Antibody Fv edits against a Campylobacter concisus HicA family toxin

The target is a type II toxin-antitoxin system HicA family toxin from Campylobacter concisus: MPYEDRVDKLVKKIRKSIKNVRFDDLKKILEAIGYDCIKRNTGSHHTFRKEGHLPLVIPKANPVNPAYVRIVLEVYDNHTSL

The starting Fv, with each chain numbered sequentially, is: VH: QVQLVQSGAEVKKPGSSVKVSCKASGGTFRNYTYSWVRQAPGQGLEWMGSIRPRRGTTNYAQKFQGRVTITADESTSTAYMELSSLRSEDTAVYYCARRYIIALLHWGQGTLVTVSS VL: DIQMTQSPSSVSASVGDRVTITCRASQGSDIFANWYQQKPGKAPKLLIYAASNLLSGVPSRFSGSGSGTDFTLTISSLQPEDFATYYCQQNDKPITFGQGTKVEIK

Folding the sequences together gives this model.
């Protein structure tokens, strides 16, 4: 629960508007629920991994495409009990 | 291990209703979206609707609006799909599937529903 | 609603051939396609999620690509066990599937 508390205000803000979301905000959310960010030599895309979960590949862009914001919000919801 | 186990095959008459169950194990039932997808013999996959048990939020395909009801029981970790006013065209295998990220990762074994007079 | 149109409806190919299946969305710019394999009498099996991500345990001969409205599943060297029907699926509201592509091994 401590990880979810760290980003709860950020998630609530993003739910109100998924446009103009920064990559670092999504990274904070995913790291707070236990994902590790793994950089690759091949460019702008960042891979987020968590044992027992499907990896997420998200391009580093500002703003991030809303399709990726929706994915991160769903993953957050899958990890939170409330 | 996530596992979805569906109720058994059913034979129904036109005009009746059918209710198929999907019992989930593994993971937190209320946190995921469960979809129902059917497949008529020799045909493709057809999404019918979904539910997120946490709030009971449902979405239905327009084709089934008014005939389908999707529910969930958190105490038994079971999702249900009820289809009313059955016709012969409703003969199909009915699958439940759990959404993971943006895809349907976990599928039940399917439930054959045969509608015949 | 977003319609997903697959092409071709069927393909007959030899072991070792490269097979390409395409899927086009009728609209949308912020969608992803997922790809499923289904063998007779079995539930569909996820192969690729979010256009290009290969599910663990799926052979590396399978790959996905595409963005916007055009998506592609490729089997780089067809094997006998790849005889199946393949479906694309877009993840927006409502969820819709392509009509399927049957792959037959000669």
């Amino acid at each position: 629960m401590p990880y979810e508390d760290r980003v709860d205000k950020l998630v609530k803000k993003i739910r109100k508007s998924i446009k103009n979301v920064r990559f670092d905000d999504l990274k904070k959310i995913l790291e707070a629920i236990g994902y590790d960010c793994i950089k690759r030599n091949t460019g702008s895309h960042h891979t987020f991994r968590k044992e027992g979960h499907l990896p997420l590949v998200i391009p580093k862009a500002n703003p991030v495409n809303p399709a990726y914001v929706r994915i991160v919000l769903e993953v957050y919801d899958n990890h939170t009990s409330l | 291990q996530v596992q979805l186990v569906q109720s058994g095959a059913e034979v129904k008459k036109p005009g009746s209703s059918v209710k198929v169950s999907c019992k989930a194990s593994g993971g937190t039932f209320r946190n995921y979206t469960y979809s129902w997808v059917r497949q008529a013999p020799g045909q493709g996959l057809e999404w019918m609707g979904s539910i997120r048990p946490r709030r009971g939020t449902t979405n239905y395909a327009q084709k089934f609006q008014g005939r389908v009801t999707i529910t969930a029981d958190e105490s038994t970790s079971t999702a249900y799909m009820e289809l009313s006013s059955l016709r012969s065209e409703d003969t199909a295998v009915y699958y439940c599937a759990r959404r993971y990220i943006i895809a349907l990762l976990h599928w039940g074994q399917g439930t054959l529903v045969t509608v015949s007079s | 609603d977003i319609q997903m149109t697959q092409s071709p409806s069927s393909v007959s190919a030899s072991v070792g051939d490269r097979v390409t299946i395409t899927c086009r969305a009728s609209q949308g710019s912020d969608i992803f396609a997922n790809w499923y394999q289904q063998k007779p009498g079995k539930a569909p099996k996820l192969l690729i999620y979010a256009a290009s991500n290969l599910l663990s345990g799926v052979p590396s001969r399978f790959s996905g690509s595409g963005s916007g409205t055009d998506f592609t599943l490729t089997i780089s060297s067809l094997q006998p066990e790849d005889f199946a029907t393949y479906y694309c699926q877009q993840n927006d509201k409502p969820i819709t599937f392509g009509q399927g592509t049957k792959v037959e091994i000669k």

All structures and binding effects described here are predicted by computation rather than measured.

The first mutant is heavy-chain R52H/I101K. In the starting design, the initial reference, R52 in CDR-H2 grazes target D77 and N78, while I101 in CDR-H3 rests against target L54 and L56. The pair gives a large predicted loss. No reliable pose emerges; a charge beside two leucines may be costly, but neither edit is isolated.

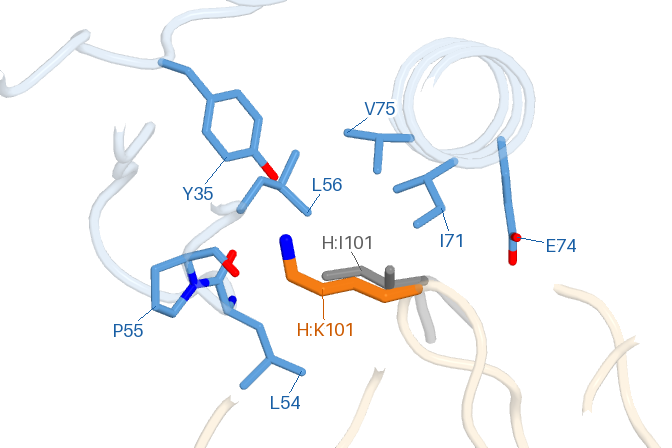
Heavy-chain I101K is overlaid on the earlier pose near target L54 and L56, with the old side chain gray, the new one orange and target residues blue. These views use one predicted model apiece and draw its polar contacts as dashes; the description keeps to bonds found in a majority of the models.

Heavy-chain I102V is paired with light-chain F32R. I102 in CDR-H3 contacts target I71, and F32 in CDR-L1 covers target A67, Y68 and I71. The combination is predicted to destabilize the complex severely. Its geometry is uncertain, though either edit could erode the nonpolar cover of this helix.

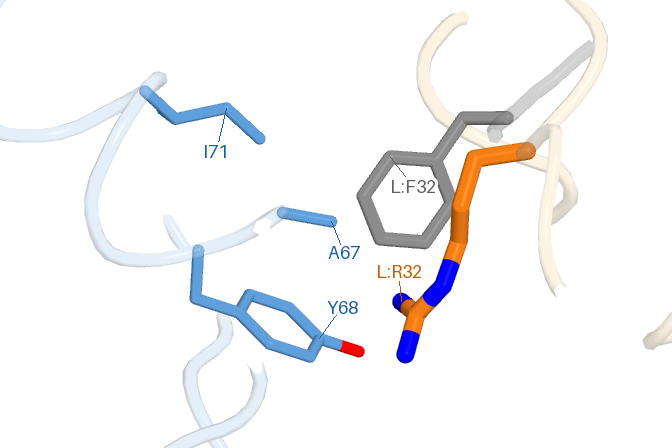
Light-chain F32R is overlaid on the earlier pose beside target A67, Y68 and I71.

Light-chain S29I changes a CDR-L1 residue with no persistent target contact. A predicted loss follows. The mutant cannot be placed with confidence, and the contacts offer no explanation.

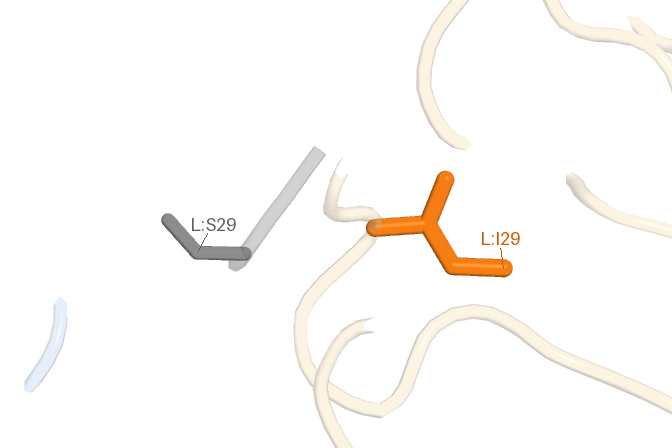
Light-chain S29I is overlaid on the earlier pose, with no target residue close enough to draw.

Heavy-chain R54K replaces a CDR-H2 arginine that hydrogen-bonds to the target backbone at T80 and S81 and lies against S81 and L82. The edit brings a predicted gain and enters the reference. Lysine keeps the packing but bonds to the backbone of target D77 and T80. Heavy-chain R52 and R55 gain salt bridges to target E74 and D77, respectively, which may outweigh the new proximity of R55 to positively charged target R15.

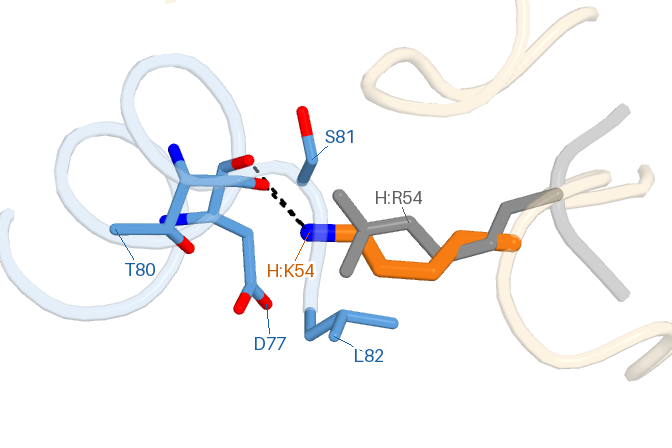
Heavy-chain R54K is shown with target D77, T80, S81 and L82.

Heavy-chain I102L accompanies light-chain Y49R. I102 touches target I71, while framework Y49 lies against target L54 and hydrogen-bonds to the backbone of target P55. The predicted loss is large. No dependable pose is found; altered branching at one site or the exchange of a ring for a charge at the other could be responsible.

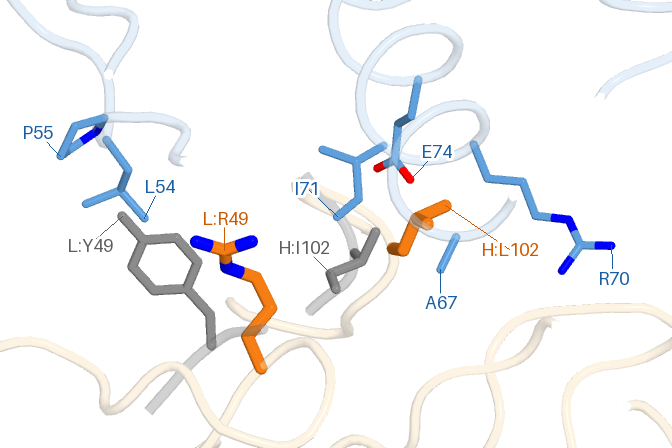
Heavy-chain I102L and light-chain Y49R are shown with target L54, P55 and I71.

Heavy-chain I101G removes a side chain that now contacts target L54, L56 and I71. It is predicted to stabilize the complex and is carried forward. The glycine backbone hydrogen-bonds to target N78, and neighboring heavy-chain Y100 gains a hydrogen bond to target Y35 and packing against target V75 and N78. Less bulk or greater backbone freedom probably lets the tyrosine settle more closely.

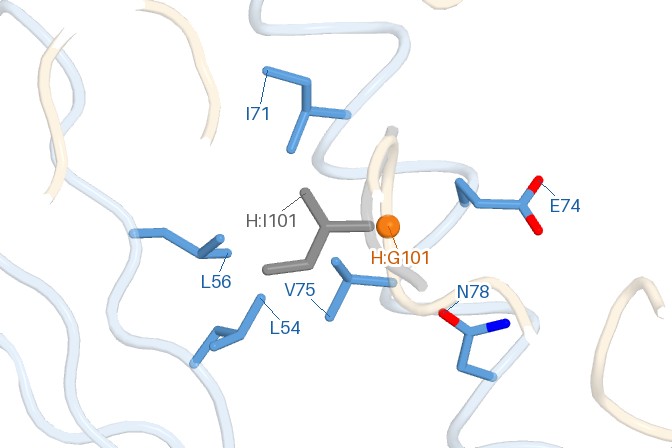
Heavy-chain I101G is shown with target L54, L56, I71 and N78.

Heavy-chain R52L/Y100R alters two contact residues. R52 forms a salt bridge with target E74; Y100 hydrogen-bonds to target Y35 and H79 and nestles among H53, L54, V75, N78 and H79. The mutant shows a large predicted loss. Its pose is unresolved, and removal of the salt bridge, the ring or both may be the cause.

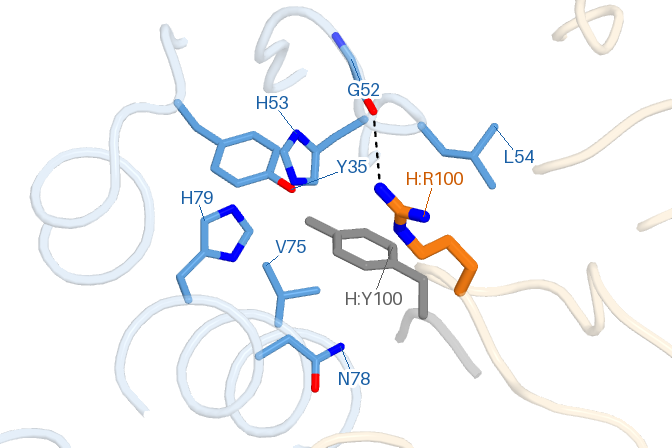
Heavy-chain Y100R is shown with target Y35, H53, L54, V75 and H79.

Light-chain D30E lengthens a CDR-L1 residue that touches target A67 and hydrogen-bonds through its backbone to target R70. A predicted gain makes this mutant the reference. Glutamate contacts target P66 and forms a salt bridge with R70, suggesting that the extra methylene brings the charges within reach.

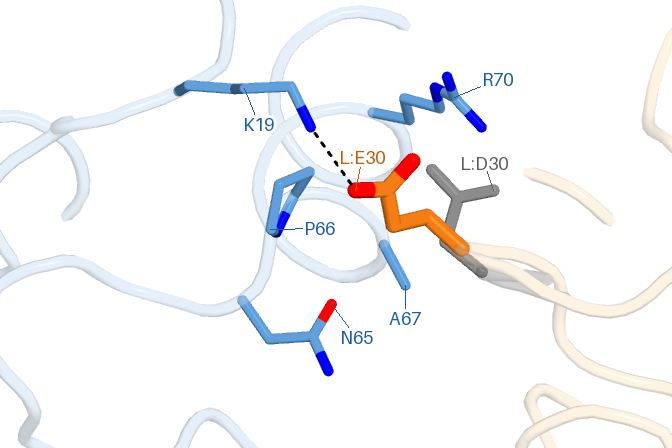
Light-chain D30E is shown with target P66, A67 and R70.

Heavy-chain Y100L changes only the tyrosine bonded to target Y35 and H79. It is predicted to destabilize the complex greatly, and no trustworthy pose results. Hydrophobicity alone seems insufficient here, since leucine supplies neither the hydroxyl nor the flat ring.

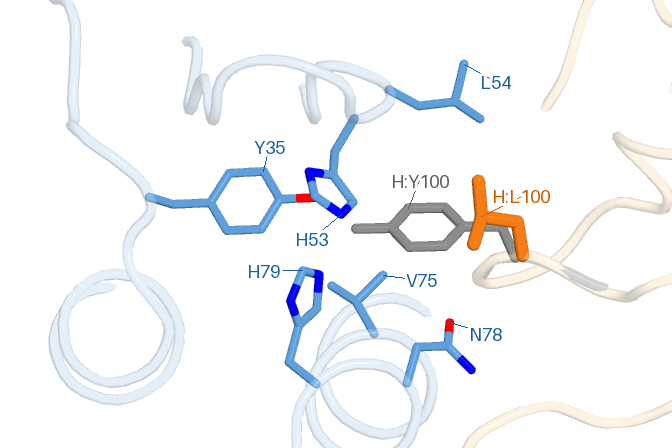
Heavy-chain Y100L is overlaid on the earlier pose near target Y35, V75 and H79.

Light-chain F32Y adds a hydroxyl to the ring covering target A67, Y68 and I71. The outcome is a large predicted loss. The binding geometry is unclear, but the hydroxyl may crowd the helix or be buried without a partner.

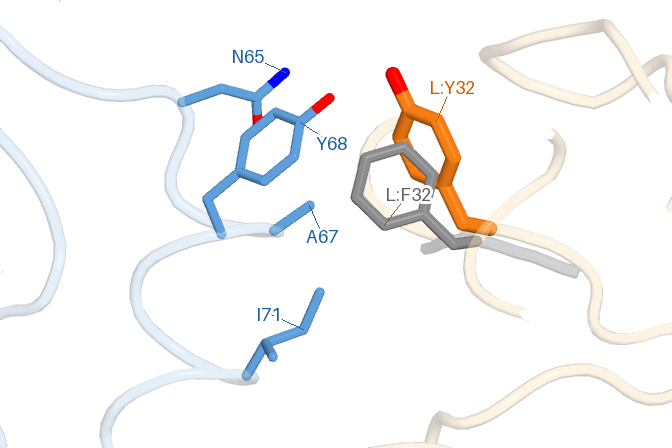
Light-chain F32Y is overlaid on the earlier pose beside target A67, Y68 and I71.

Heavy-chain G101D adds an acidic side chain where glycine makes a backbone hydrogen bond to target N78. The complex is predicted to be much less stable. Aspartate keeps that bond and adds others to target H53 and the L54 backbone, while heavy-chain Y100 bonds to the backbone of target G52. However, heavy-chain N31 in CDR-H1 loses its hydrogen bonds and packing with target N78. That disruption and the cost of desolvating a carboxylate plausibly outweigh the new bonds.

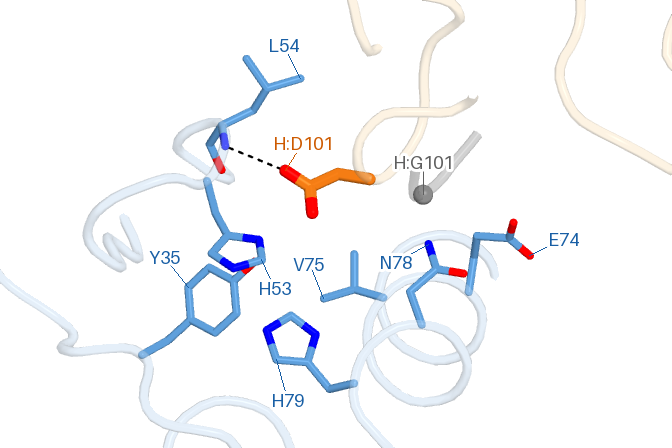
Heavy-chain G101D is shown with target H53, L54 and N78.

Heavy-chain R99H is combined with light-chain E30P. R99 in CDR-H3 packs against target E74 and pairs with its charge; E30 touches target P66 and pairs with R70. Together the edits produce a large predicted loss. Histidine only brushes target E74 and N78, and proline sits against target P66 and A67. Losing both salt bridges is a likely cause, although their shares are unknown.

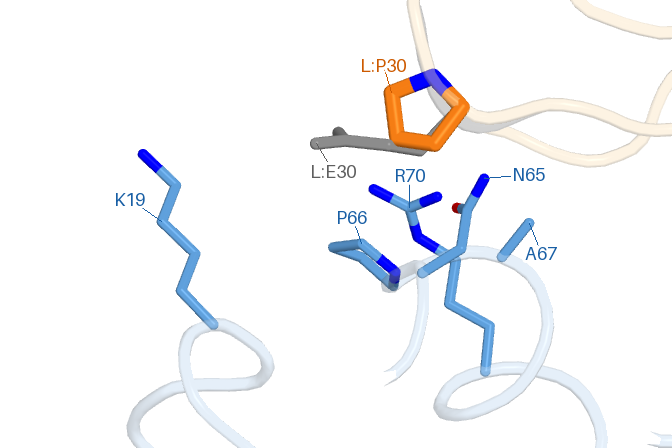
Light-chain E30P is shown with target P66, A67 and R70.

Light-chain S29V/E30N replaces a serine without lasting target contacts and the glutamate that engages target P66 and R70. The pair is predicted to stabilize the complex, and both edits are retained. V29 still makes no consistent contact, and N30 merely skims target N65 and A67. Light-chain I31 now packs against target A67 and Y68 as light-chain F32 leaves Y68, and heavy-chain R55 bonds to the backbone of target L82. A rearranged CDR-L1 may more than repay the lost salt bridge.

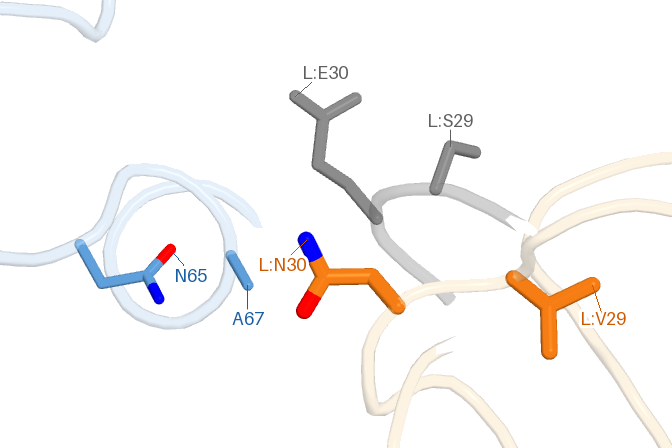
Light-chain S29V/E30N is shown near target N65 and A67, with the old binder overlaid on the new pose.

Heavy-chain K54F replaces the lysine that bonds to the target backbone at D77 and T80 and touches S81. The result is a predicted loss. Phenylalanine contacts target L82 but cannot donate those hydrogen bonds. Although heavy-chain N31 gains a bond to the backbone of target D77, heavy-chain R30 loses its bond to target S81 and heavy-chain R52 its salt bridge to D77. A cationic donor appears to suit this site better.

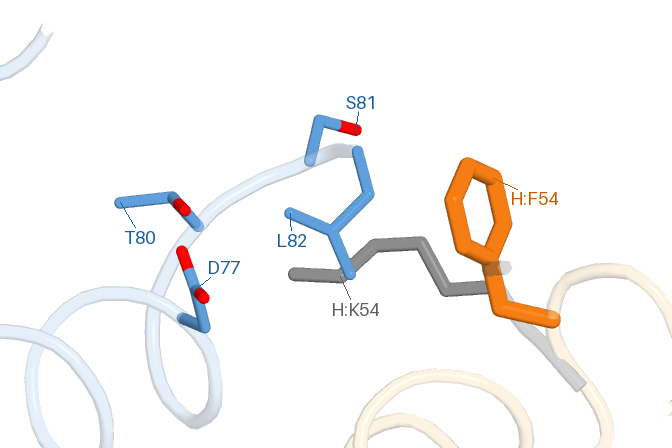
Heavy-chain K54F is shown with target D77, T80, S81 and L82.

Light-chain F32L/D92S changes the ring now touching target A67, R70 and I71, along with a CDR-L3 aspartate that forms a salt bridge with R70. This mutant yields a predicted gain and becomes the reference. Leucine retains contact with target A67 and I71, while serine scarcely reaches R70. Light-chain N30 gains a hydrogen bond to target N65, and heavy-chain K54 packs against target D77. Against this, heavy-chain R99 nears the like charge of R70, and heavy-chain R55 loses its bond to target L82. A smaller nonpolar residue may fit the helix better, but neither edit can be credited alone.

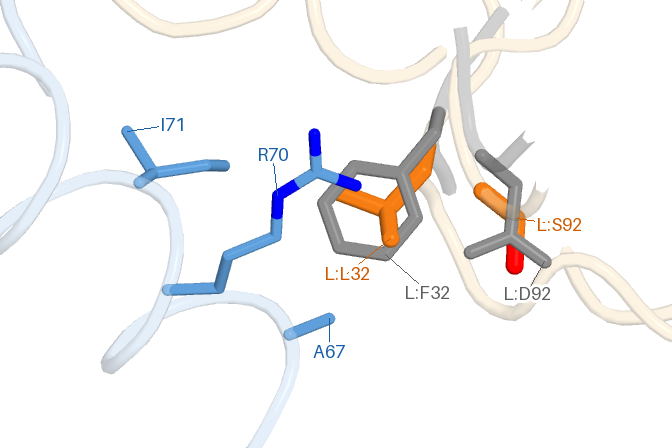
Light-chain F32L/D92S is shown with target A67, R70 and I71.

The best design overall carries heavy-chain R54K/I101G and light-chain S29V/D30N/F32L/D92S, with a confidently modelled interface and a large predicted gain over the start: VH: QVQLVQSGAEVKKPGSSVKVSCKASGGTFRNYTYSWVRQAPGQGLEWMGSIRPKRGTTNYAQKFQGRVTITADESTSTAYMELSSLRSEDTAVYYCARRYGIALLHWGQGTLVTVSS VL: DIQMTQSPSSVSASVGDRVTITCRASQGVNILANWYQQKPGKAPKLLIYAASNLLSGVPSRFSGSGSGTDFTLTISSLQPEDFATYYCQQNSKPITFGQGTKVEIK

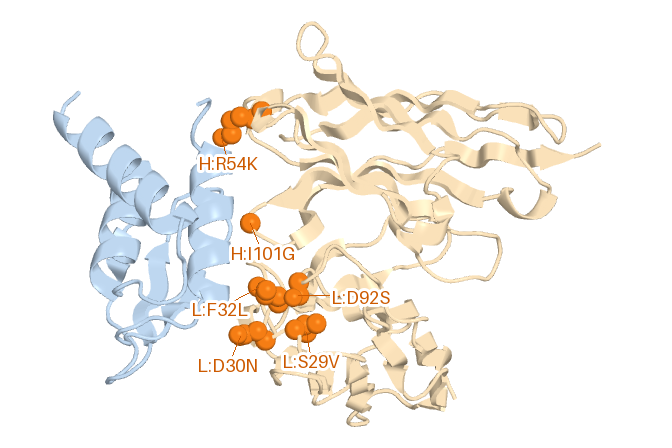
The whole final complex is shown with the target pale blue, the binder pale orange and side chains that differ from the start as orange spheres.

The predictions favor an interface built around heavy-chain Y100, whose ring and hydroxyl suit the site lined by target Y35, H53, L54, V75, N78 and H79, with glycine beside it at position 101. Positive side chains at heavy-chain 52, 54, 55 and 99 complement target E74 and D77, with lysine preferred at 54, while heavy-chain N31 engages target N78. Nonpolar contacts come from heavy-chain I102 and light-chain I31 and L32 along target A67, Y68 and I71, and from light-chain Y49 against target L54. Salt bridges to target R70 appear dispensable. The predictions disfavor leucine at heavy-chain 100, aspartate at heavy-chain 101, phenylalanine at heavy-chain 54, isoleucine at light-chain 29 and tyrosine at light-chain 32. Paired edits also argue, less directly, against placing positive charges on the target's nonpolar patches.